Engineer: What is the target? It is given as a cation transporter from Candidatus Woesearchaeota archaeon, and the sequence may be one domain of it. The binder is an 86-residue minibinder.

Target sequence: MKKVNIKIKGMHCPSCEILIQDILEETEGVKKAKVSLKTNSAEIEFDEKEVQLDYLKSLIRQEGYKIE

Starting binder sequence: SKLAKLSRASLSKAARRERARERRELRAIARKIVAEIKREMGVESQRVGADGYVAMRNIRDENEDMSMEEATRMGRAEVRRIAAAQ

Folding the sequences together gives this model.
Amino acid sequence: MKKVNIKIKGMHCPSCEILIQDILEETEGVKKAKVSLKTNSAEIEFDEKEVQLDYLKSLIRQEGYKIE
Amino acid sequence: SKLAKLSRASLSKAARRERARERRELRAIARKIVAEIKREMGVESQRVGADGYVAMRNIRDENEDMSMEEATRMGRAEVRRIAAAQ
Repeated sequence: MKKVNIKIKGMHCPSCEILIQDILEETEGVKKAKVSLKTNSAEIEFDEKEVQLDYLKSLIRQEGYKIE
Repeated sequence: SKLAKLSRASLSKAARRERARERRELRAIARKIVAEIKREMGVESQRVGADGYVAMRNIRDENEDMSMEEATRMGRAEVRRIAAAQ
């Protein structure tokens, strides 16, 4: 189980927060996800045996956001 | 009571998976609708995509008896309204 914080560019509205939150929470292996527009970041707790961080980043990038 | 708590925790896990599947389906439908409307109206906006998804999600969440087909129709109208405001 790993806990990371990633910076996400392009979140300019509350709907962006909700969309990314839903994407992360629906992914198997993700235990907890908290997306914050205020800090332009997502805090993710996940089982690295079930899901890779790079995969989660790719899902967010698919929606048109940038990861730092 | 402890029994109610345990029962809720079990259903919560199954309910979360079912909810995730439904939202995954909704997001796919929303993508198609947003792409259609962006093409029709010549709008290029990431915000329309996110707002469109949330609008459709909220319609379904607030109208649990509504069919997916009816929610899609209402969602398409709302996405058009959002795109026009751009």

Analyst: The binding effects and structures discussed here are all computed; none has been measured. The target site combines helix residues S15, C16, I18, L19, D22, I23, E26, Q62 and E63 with loop residues H12, C13, E28, G64 and Y65. It is therefore a greasy patch edged by acids.

Engineer: How does the starting binder meet it?

Analyst: Through its helices 2 and 3. On helix 2, binder R23 pairs with target D22, R27 with E26 and R31 with E63. On helix 3, A50 and V54 cover S15, C16 and I18, while Y53 and R57 reach D22. Q46 hydrogen-bonds to the backbone of E63 and G64.

Engineer: Trial 1 combines R17E and R23Q on helix 2 with R57P on helix 3. What happens?

Analyst: Together they are predicted to weaken binding sharply, so the start remains the running best. R17 lay near target E28, while R23 and R57 both formed salt bridges with D22. The variant has no reliable modelled pose, so its new contacts can't be read. Losing positive charge beside acids, plus a proline within a helix, probably hurts, but the shares can't be separated.

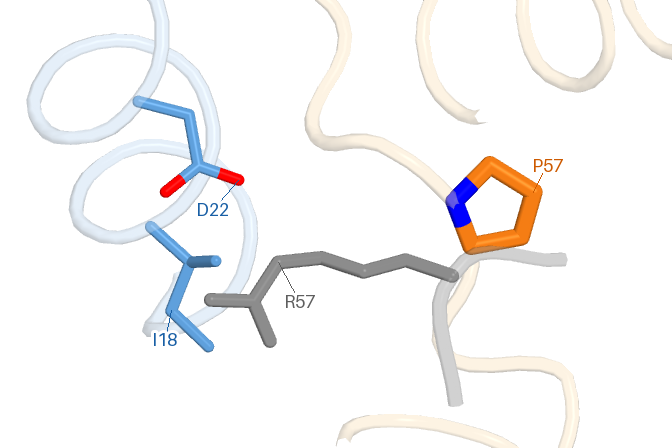
Binder substitution R57P laid onto the earlier design's pose, near target I18 and D22; the old side chain is gray, the new one orange and the target residues blue. Only one of the repeated predictions is pictured each time, with dashes for its possible hydrogen bonds; the discussion ignores those that don't recur across predictions.

Engineer: Trial 2 returns to the start and adds R24I on helix 2, with A50V and V54I on helix 3. Does more greasy bulk help?

Analyst: No, this trio is predicted to impair binding. R24 loses its hydrogen bond to the backbone of E26, and I24 makes only slight contact there. V50 keeps S15 and C16 and adds L19; I54 still covers S15 and I18. The likely cost is the lost polar contact at 24, though no single substitution is isolated.

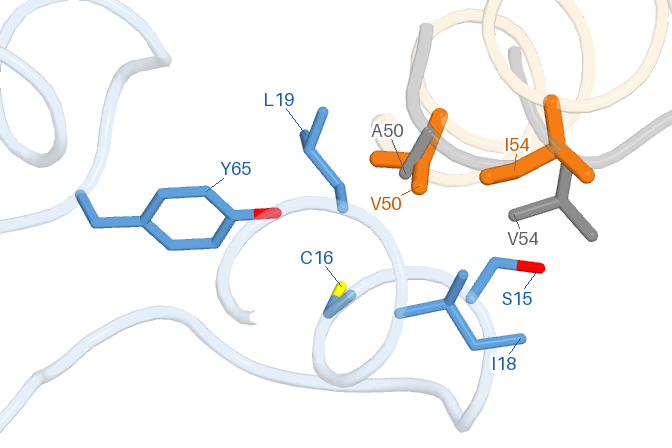
Binder substitutions A50V and V54I beside target S15, C16, I18, L19 and Y65.

Engineer: Trial 3 makes one substitution, G49R on helix 3. What does a long, charged side chain do there?

Analyst: It is predicted to improve binding, and G49R is carried forward in the running best. G49 had no steady target contact. R49 forms a salt bridge with E63 and a hydrogen bond to that residue's backbone. Opposite charges plausibly explain the gain.

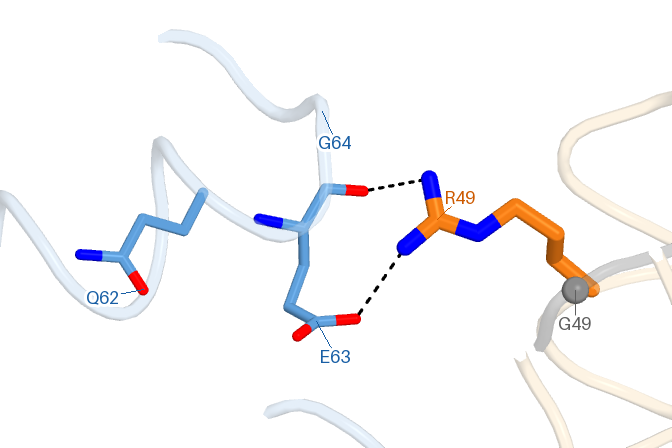
Binder substitution G49R beside target Q62, E63 and G64.

Engineer: Trial 4 places a large aromatic on helix 3: Q46W. Does it suit the site?

Analyst: Poorly: the predictions show binding strongly impaired, and the running best stands. Q46 rested against Y65, whereas W46 shifts to H12 and C16. Since this substitution is alone, the loss belongs to it. Tryptophan's bulk is probably too much here.

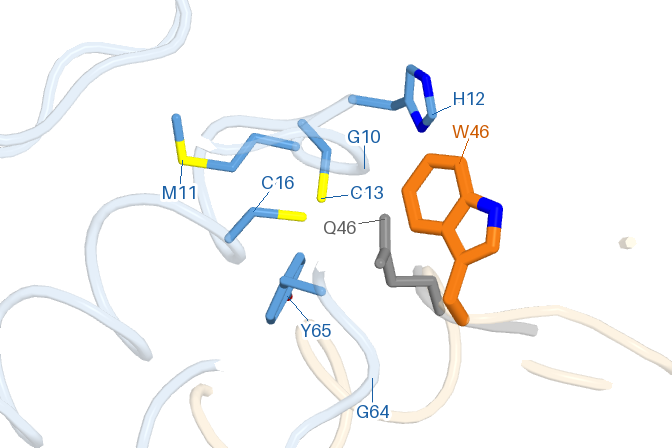
Binder substitution Q46W beside target G10, M11, H12, C13, C16, G64 and Y65.

Engineer: Trial 5 pairs D51Q on helix 3 with A71V on helix 4. What is the result?

Analyst: The pair is predicted to strengthen binding, and both substitutions join the running best. D51 hydrogen-bonded to S15; Q51 instead lies against it. Position 71 has no steady target contact before or after. Removing a negative charge may suit this acid-rich site, but the pair leaves the credit unassigned.

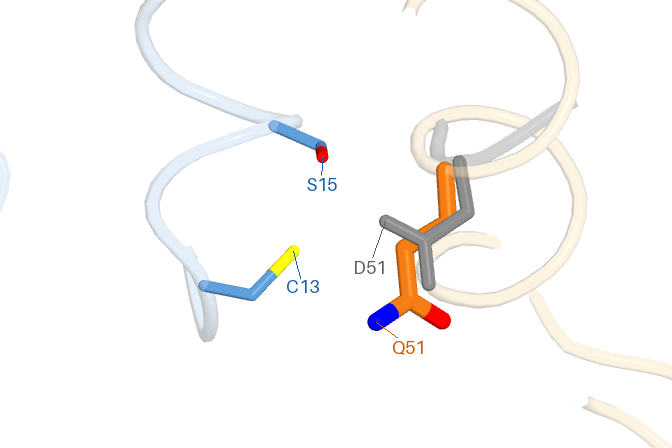
Binder substitution D51Q beside target C13 and S15.

Engineer: Trial 6 changes three helix 3 residues: R49N, Q51N and Y53F. How does it fare?

Analyst: Binding is predicted to weaken greatly, so none is kept. R49 loses its salt bridge and backbone hydrogen bond at E63, leaving N49 only a faint contact. N51 gains a hydrogen bond to S15. F53 still covers L19 and touches D22, but without tyrosine's hydroxyl it loses the hydrogen bond to D22. The lost charge at 49 is a likely contributor, not an isolated cause.

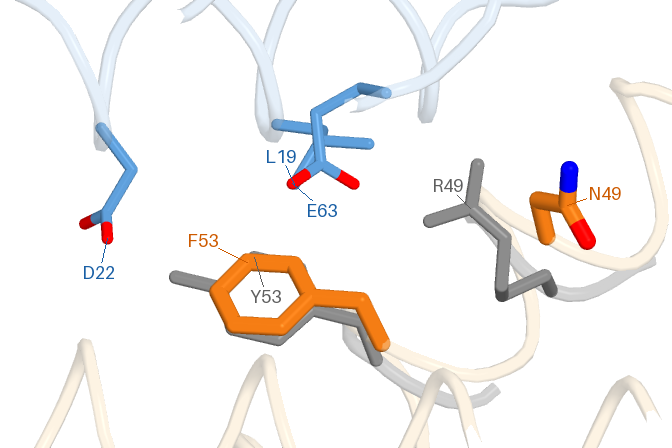
Binder substitutions Y53F and R49N beside target L19, D22 and E63.

Engineer: Trial 7 keeps positive charge at two helix 2 positions with R27K and R31K, and adds R49N on helix 3. Is that tolerated?

Analyst: It is not; the set is predicted to impair binding severely, and the running best holds. K27 retains I23 and the salt bridge with E26, and K31 retains its salt bridge with E63. N49, however, has no steady contact where R49 had held E63. That loss of charge is the clearest suspect, though the lysines can't be cleared.

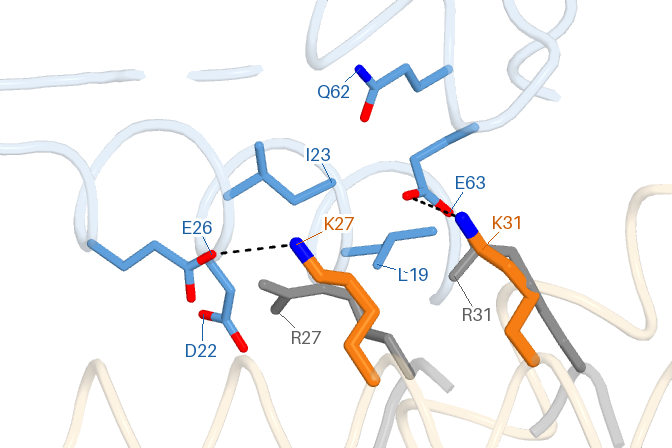
Binder substitutions R27K and R31K beside target L19, D22, I23, E26, Q62 and E63.

Engineer: Trial 8 brings K38E on helix 2, G42P in the loop and Q46A on helix 3. What changes?

Analyst: This trio is predicted to improve binding, and all three enter the running best. Q46 hydrogen-bonded to the backbone of G10 and rested on Y65; A46 sits against G64 and Y65. Positions 38 and 42 have no steady target contact in either design. A small side chain may fit well at 46, but the contacts don't settle which substitution helps.

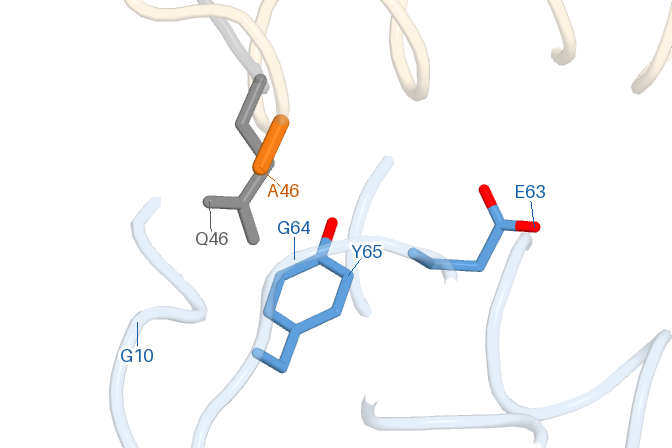
Binder substitution Q46A beside target G10, E63, G64 and Y65.

Engineer: Trial 9 takes R23G and R31Q on helix 2 together with E44I in the loop. Can the site spare those charges?

Analyst: Apparently not: binding is predicted to be much weaker, and the running best is unchanged. R23's salt bridge with D22 disappears. Q31 hydrogen-bonds to Q62 and E63 but has no charge to pair with E63. I44 loses E44's hydrogen bond to H12, and R49 also lets go of E63. Lost charge pairing probably matters most.

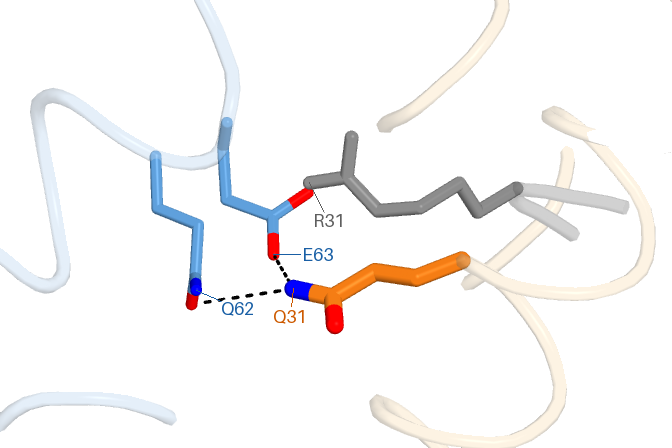
Binder substitution R31Q beside target Q62 and E63.

Engineer: Trial 10 joins R31Y on helix 2 to A50L on helix 3. Does added bulk compensate for the arginine?

Analyst: The pair is predicted to weaken binding greatly and is not kept. Y31 still touches and hydrogen-bonds to E63, but the salt bridge is gone. L50 meets the same S15, C16 and L19 as A50, while A46 loses G64 and Y65. Tyrosine's lack of positive charge is a plausible cost; leucine's share is unknown.

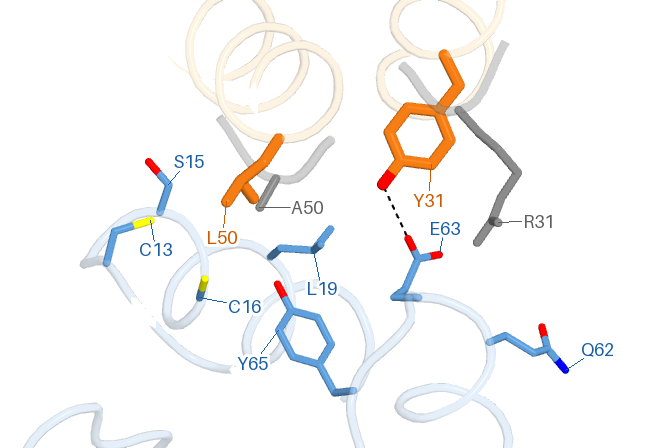
Binder substitutions A50L and R31Y beside target C13, S15, C16, L19, Q62, E63 and Y65.

Engineer: Trial 11 shortens two side chains: E44D in the loop and R57A on helix 3. What follows?

Analyst: Binding is predicted to be impaired, leaving the running best in place. E44's hydrogen bond to H12 is lost with D44. R57 covered I18 and paired with D22, but A57 has no steady target contact. Alanine can't replace that charge, a likely reason for at least part of the drop.

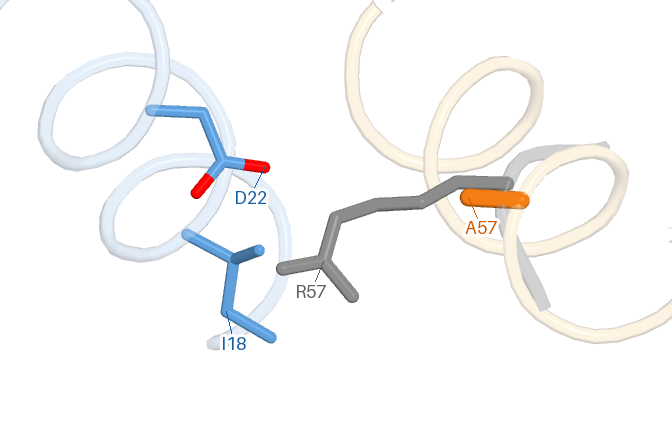
Binder substitution R57A beside target I18 and D22.

Engineer: Trial 12 isolates helix 2 position 31 with R31M. Can a long, uncharged side chain serve?

Analyst: Methionine is predicted to weaken binding here, so R31 stays. R31 had a salt bridge with E63 and a hydrogen bond to the backbone of Q62; M31 turns to L19 instead. R23's salt bridge with D22 also disappears. The lost charge at 31 probably outweighs the new greasy contact.

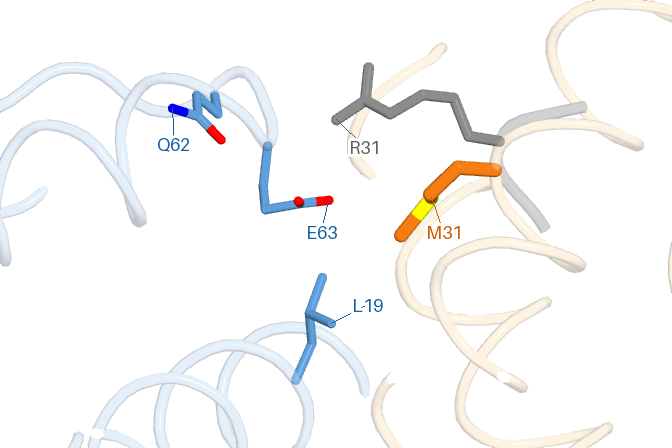
Binder substitution R31M beside target L19, Q62 and E63.

Engineer: Trial 13 tests R31K alone at that helix 2 position. Is charge enough?

Analyst: Nearly so: binding is predicted to stay about the same, and R31 is retained. K31 keeps the salt bridge with E63 but not the hydrogen bond to the backbone of Q62. R49 loses its salt bridge with E63. Preserved positive charge at 31 likely explains the tolerance.

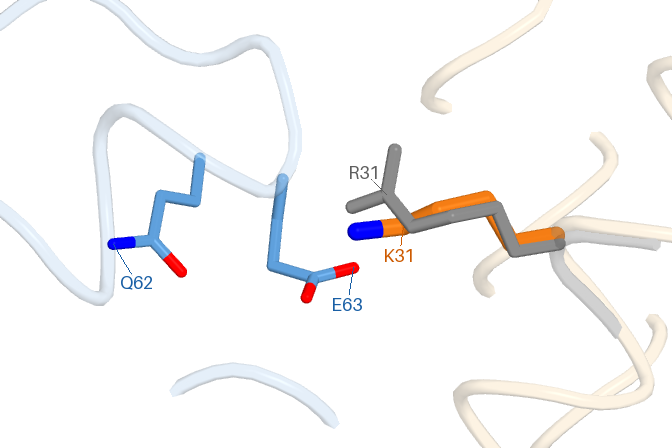
Binder substitution R31K beside target Q62 and E63.

Engineer: Trial 14 pairs V54I with R57A, both on helix 3. How does the pair do?

Analyst: It is predicted to impair binding, and neither substitution is adopted. I54 covers S15 and I18 just as V54 did. A57 gives up R57's contact with I18 and its salt bridge with D22, while Q51 drops its contact with S15. The missing charge at 57 is the likelier culprit.

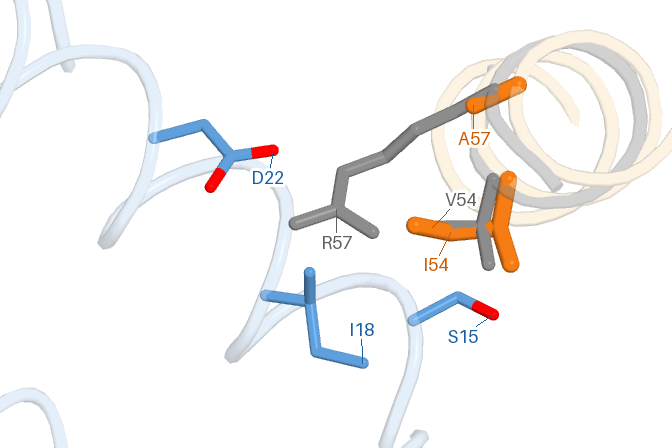
Binder substitutions V54I and R57A beside target S15, I18 and D22.

Engineer: Trial 15 makes helix 2 greasier with R24I and R27V. Does that pay?

Analyst: No; the predictions point to weaker binding, and both arginines remain. I24 settles against E26, which R24 only grazed. V27 keeps L19 and I23 but loses the salt bridge with E26, and R23 lets go of D22. Valine's missing charge probably costs more than the greasy contacts return.

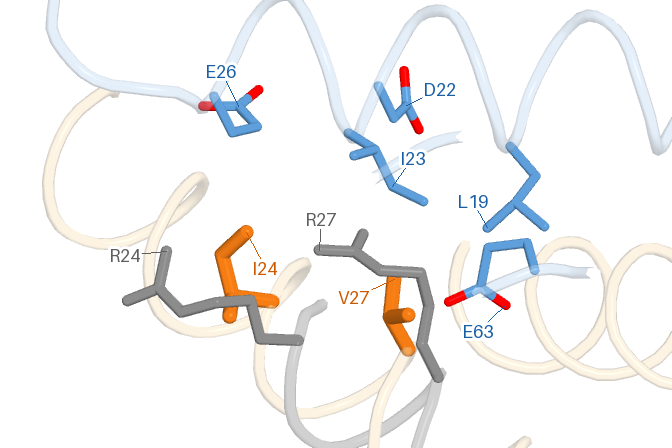
Binder substitutions R27V and R24I beside target L19, D22, I23, E26 and E63.

Engineer: Trial 16 uses small polar residues: R24N on helix 2, with A46S and Q51T on helix 3. Are they accepted?

Analyst: Together they are predicted to weaken binding, and the running best persists. N24 has no steady target contact. S46 only brushes G10, C16 and Y65, where A46 sat firmly on G64 and Y65. T51 has a looser hold on S15 than Q51. Thinner contact is a reasonable explanation, with no one substitution singled out.

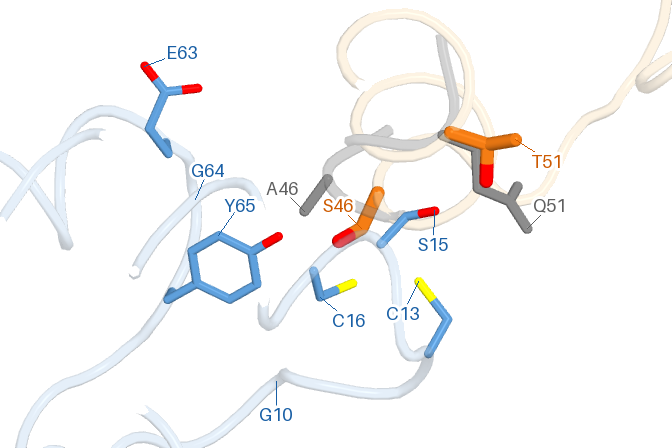
Binder substitutions A46S and Q51T beside target G10, C13, S15, C16, E63, G64 and Y65.

Engineer: Trial 17 changes helix 2 alone, with A20I. What does the larger side chain do?

Analyst: It is predicted to leave binding essentially unchanged, so A20 is kept. Both A20 and I20 rest against E26. The extra greasy surface gains no new contact, which fits the flat result.

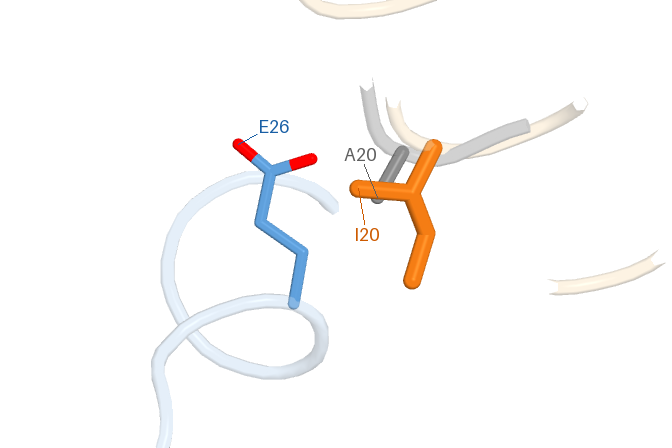
Binder substitution A20I beside target E26.

Engineer: Which design is the overall best?

Analyst: The running best from trial 8, carrying G49R, D51Q, A71V, K38E, G42P and Q46A. Its binding is predicted to be far stronger than the start's, with a confidently modelled interface.

Final binder sequence: SKLAKLSRASLSKAARRERARERRELRAIARKIVAEIEREMPVESARVRAQGYVAMRNIRDENEDMSMEEVTRMGRAEVRRIAAAQ

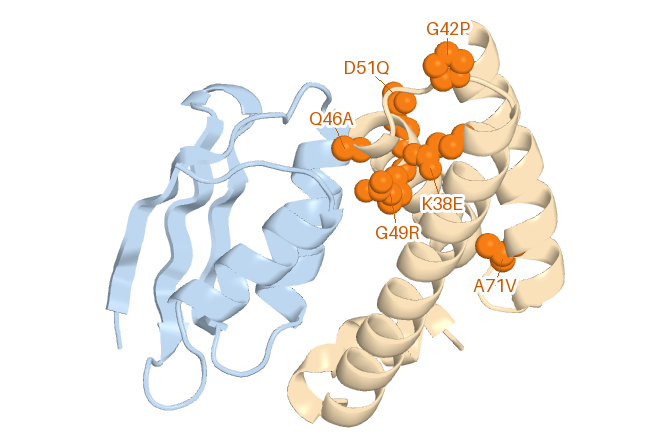
The whole final complex, with the target pale blue, the binder pale orange and the side chains that differ from the start shown as orange spheres.

Engineer: What does this target want from a binder?

Analyst: The predictions favor positive side chains facing its acids: R23 and R57 toward D22, R27 toward E26, and R31 and R49 toward E63. Evidence is clearest at 49, where arginine alone helps, and at 31, where lysine is tolerated but methionine is not. Losses at 23, 27 and 57 came only in combinations.

Between those charges, the predictions favor keeping A50 and V54 over S15, C16, I18 and L19, with Y53 near L19 and D22. Larger greasy residues at 50 and 54 appeared only in weaker combinations, so their own effects remain open. At 46, avoid tryptophan; alanine sits in the best design, though its benefit isn't isolated. Q51 beside S15 and E44 near H12 also look worth keeping, with the same doubt. Above all, the predictions advise against trading charge at the acidic rim for greasy bulk.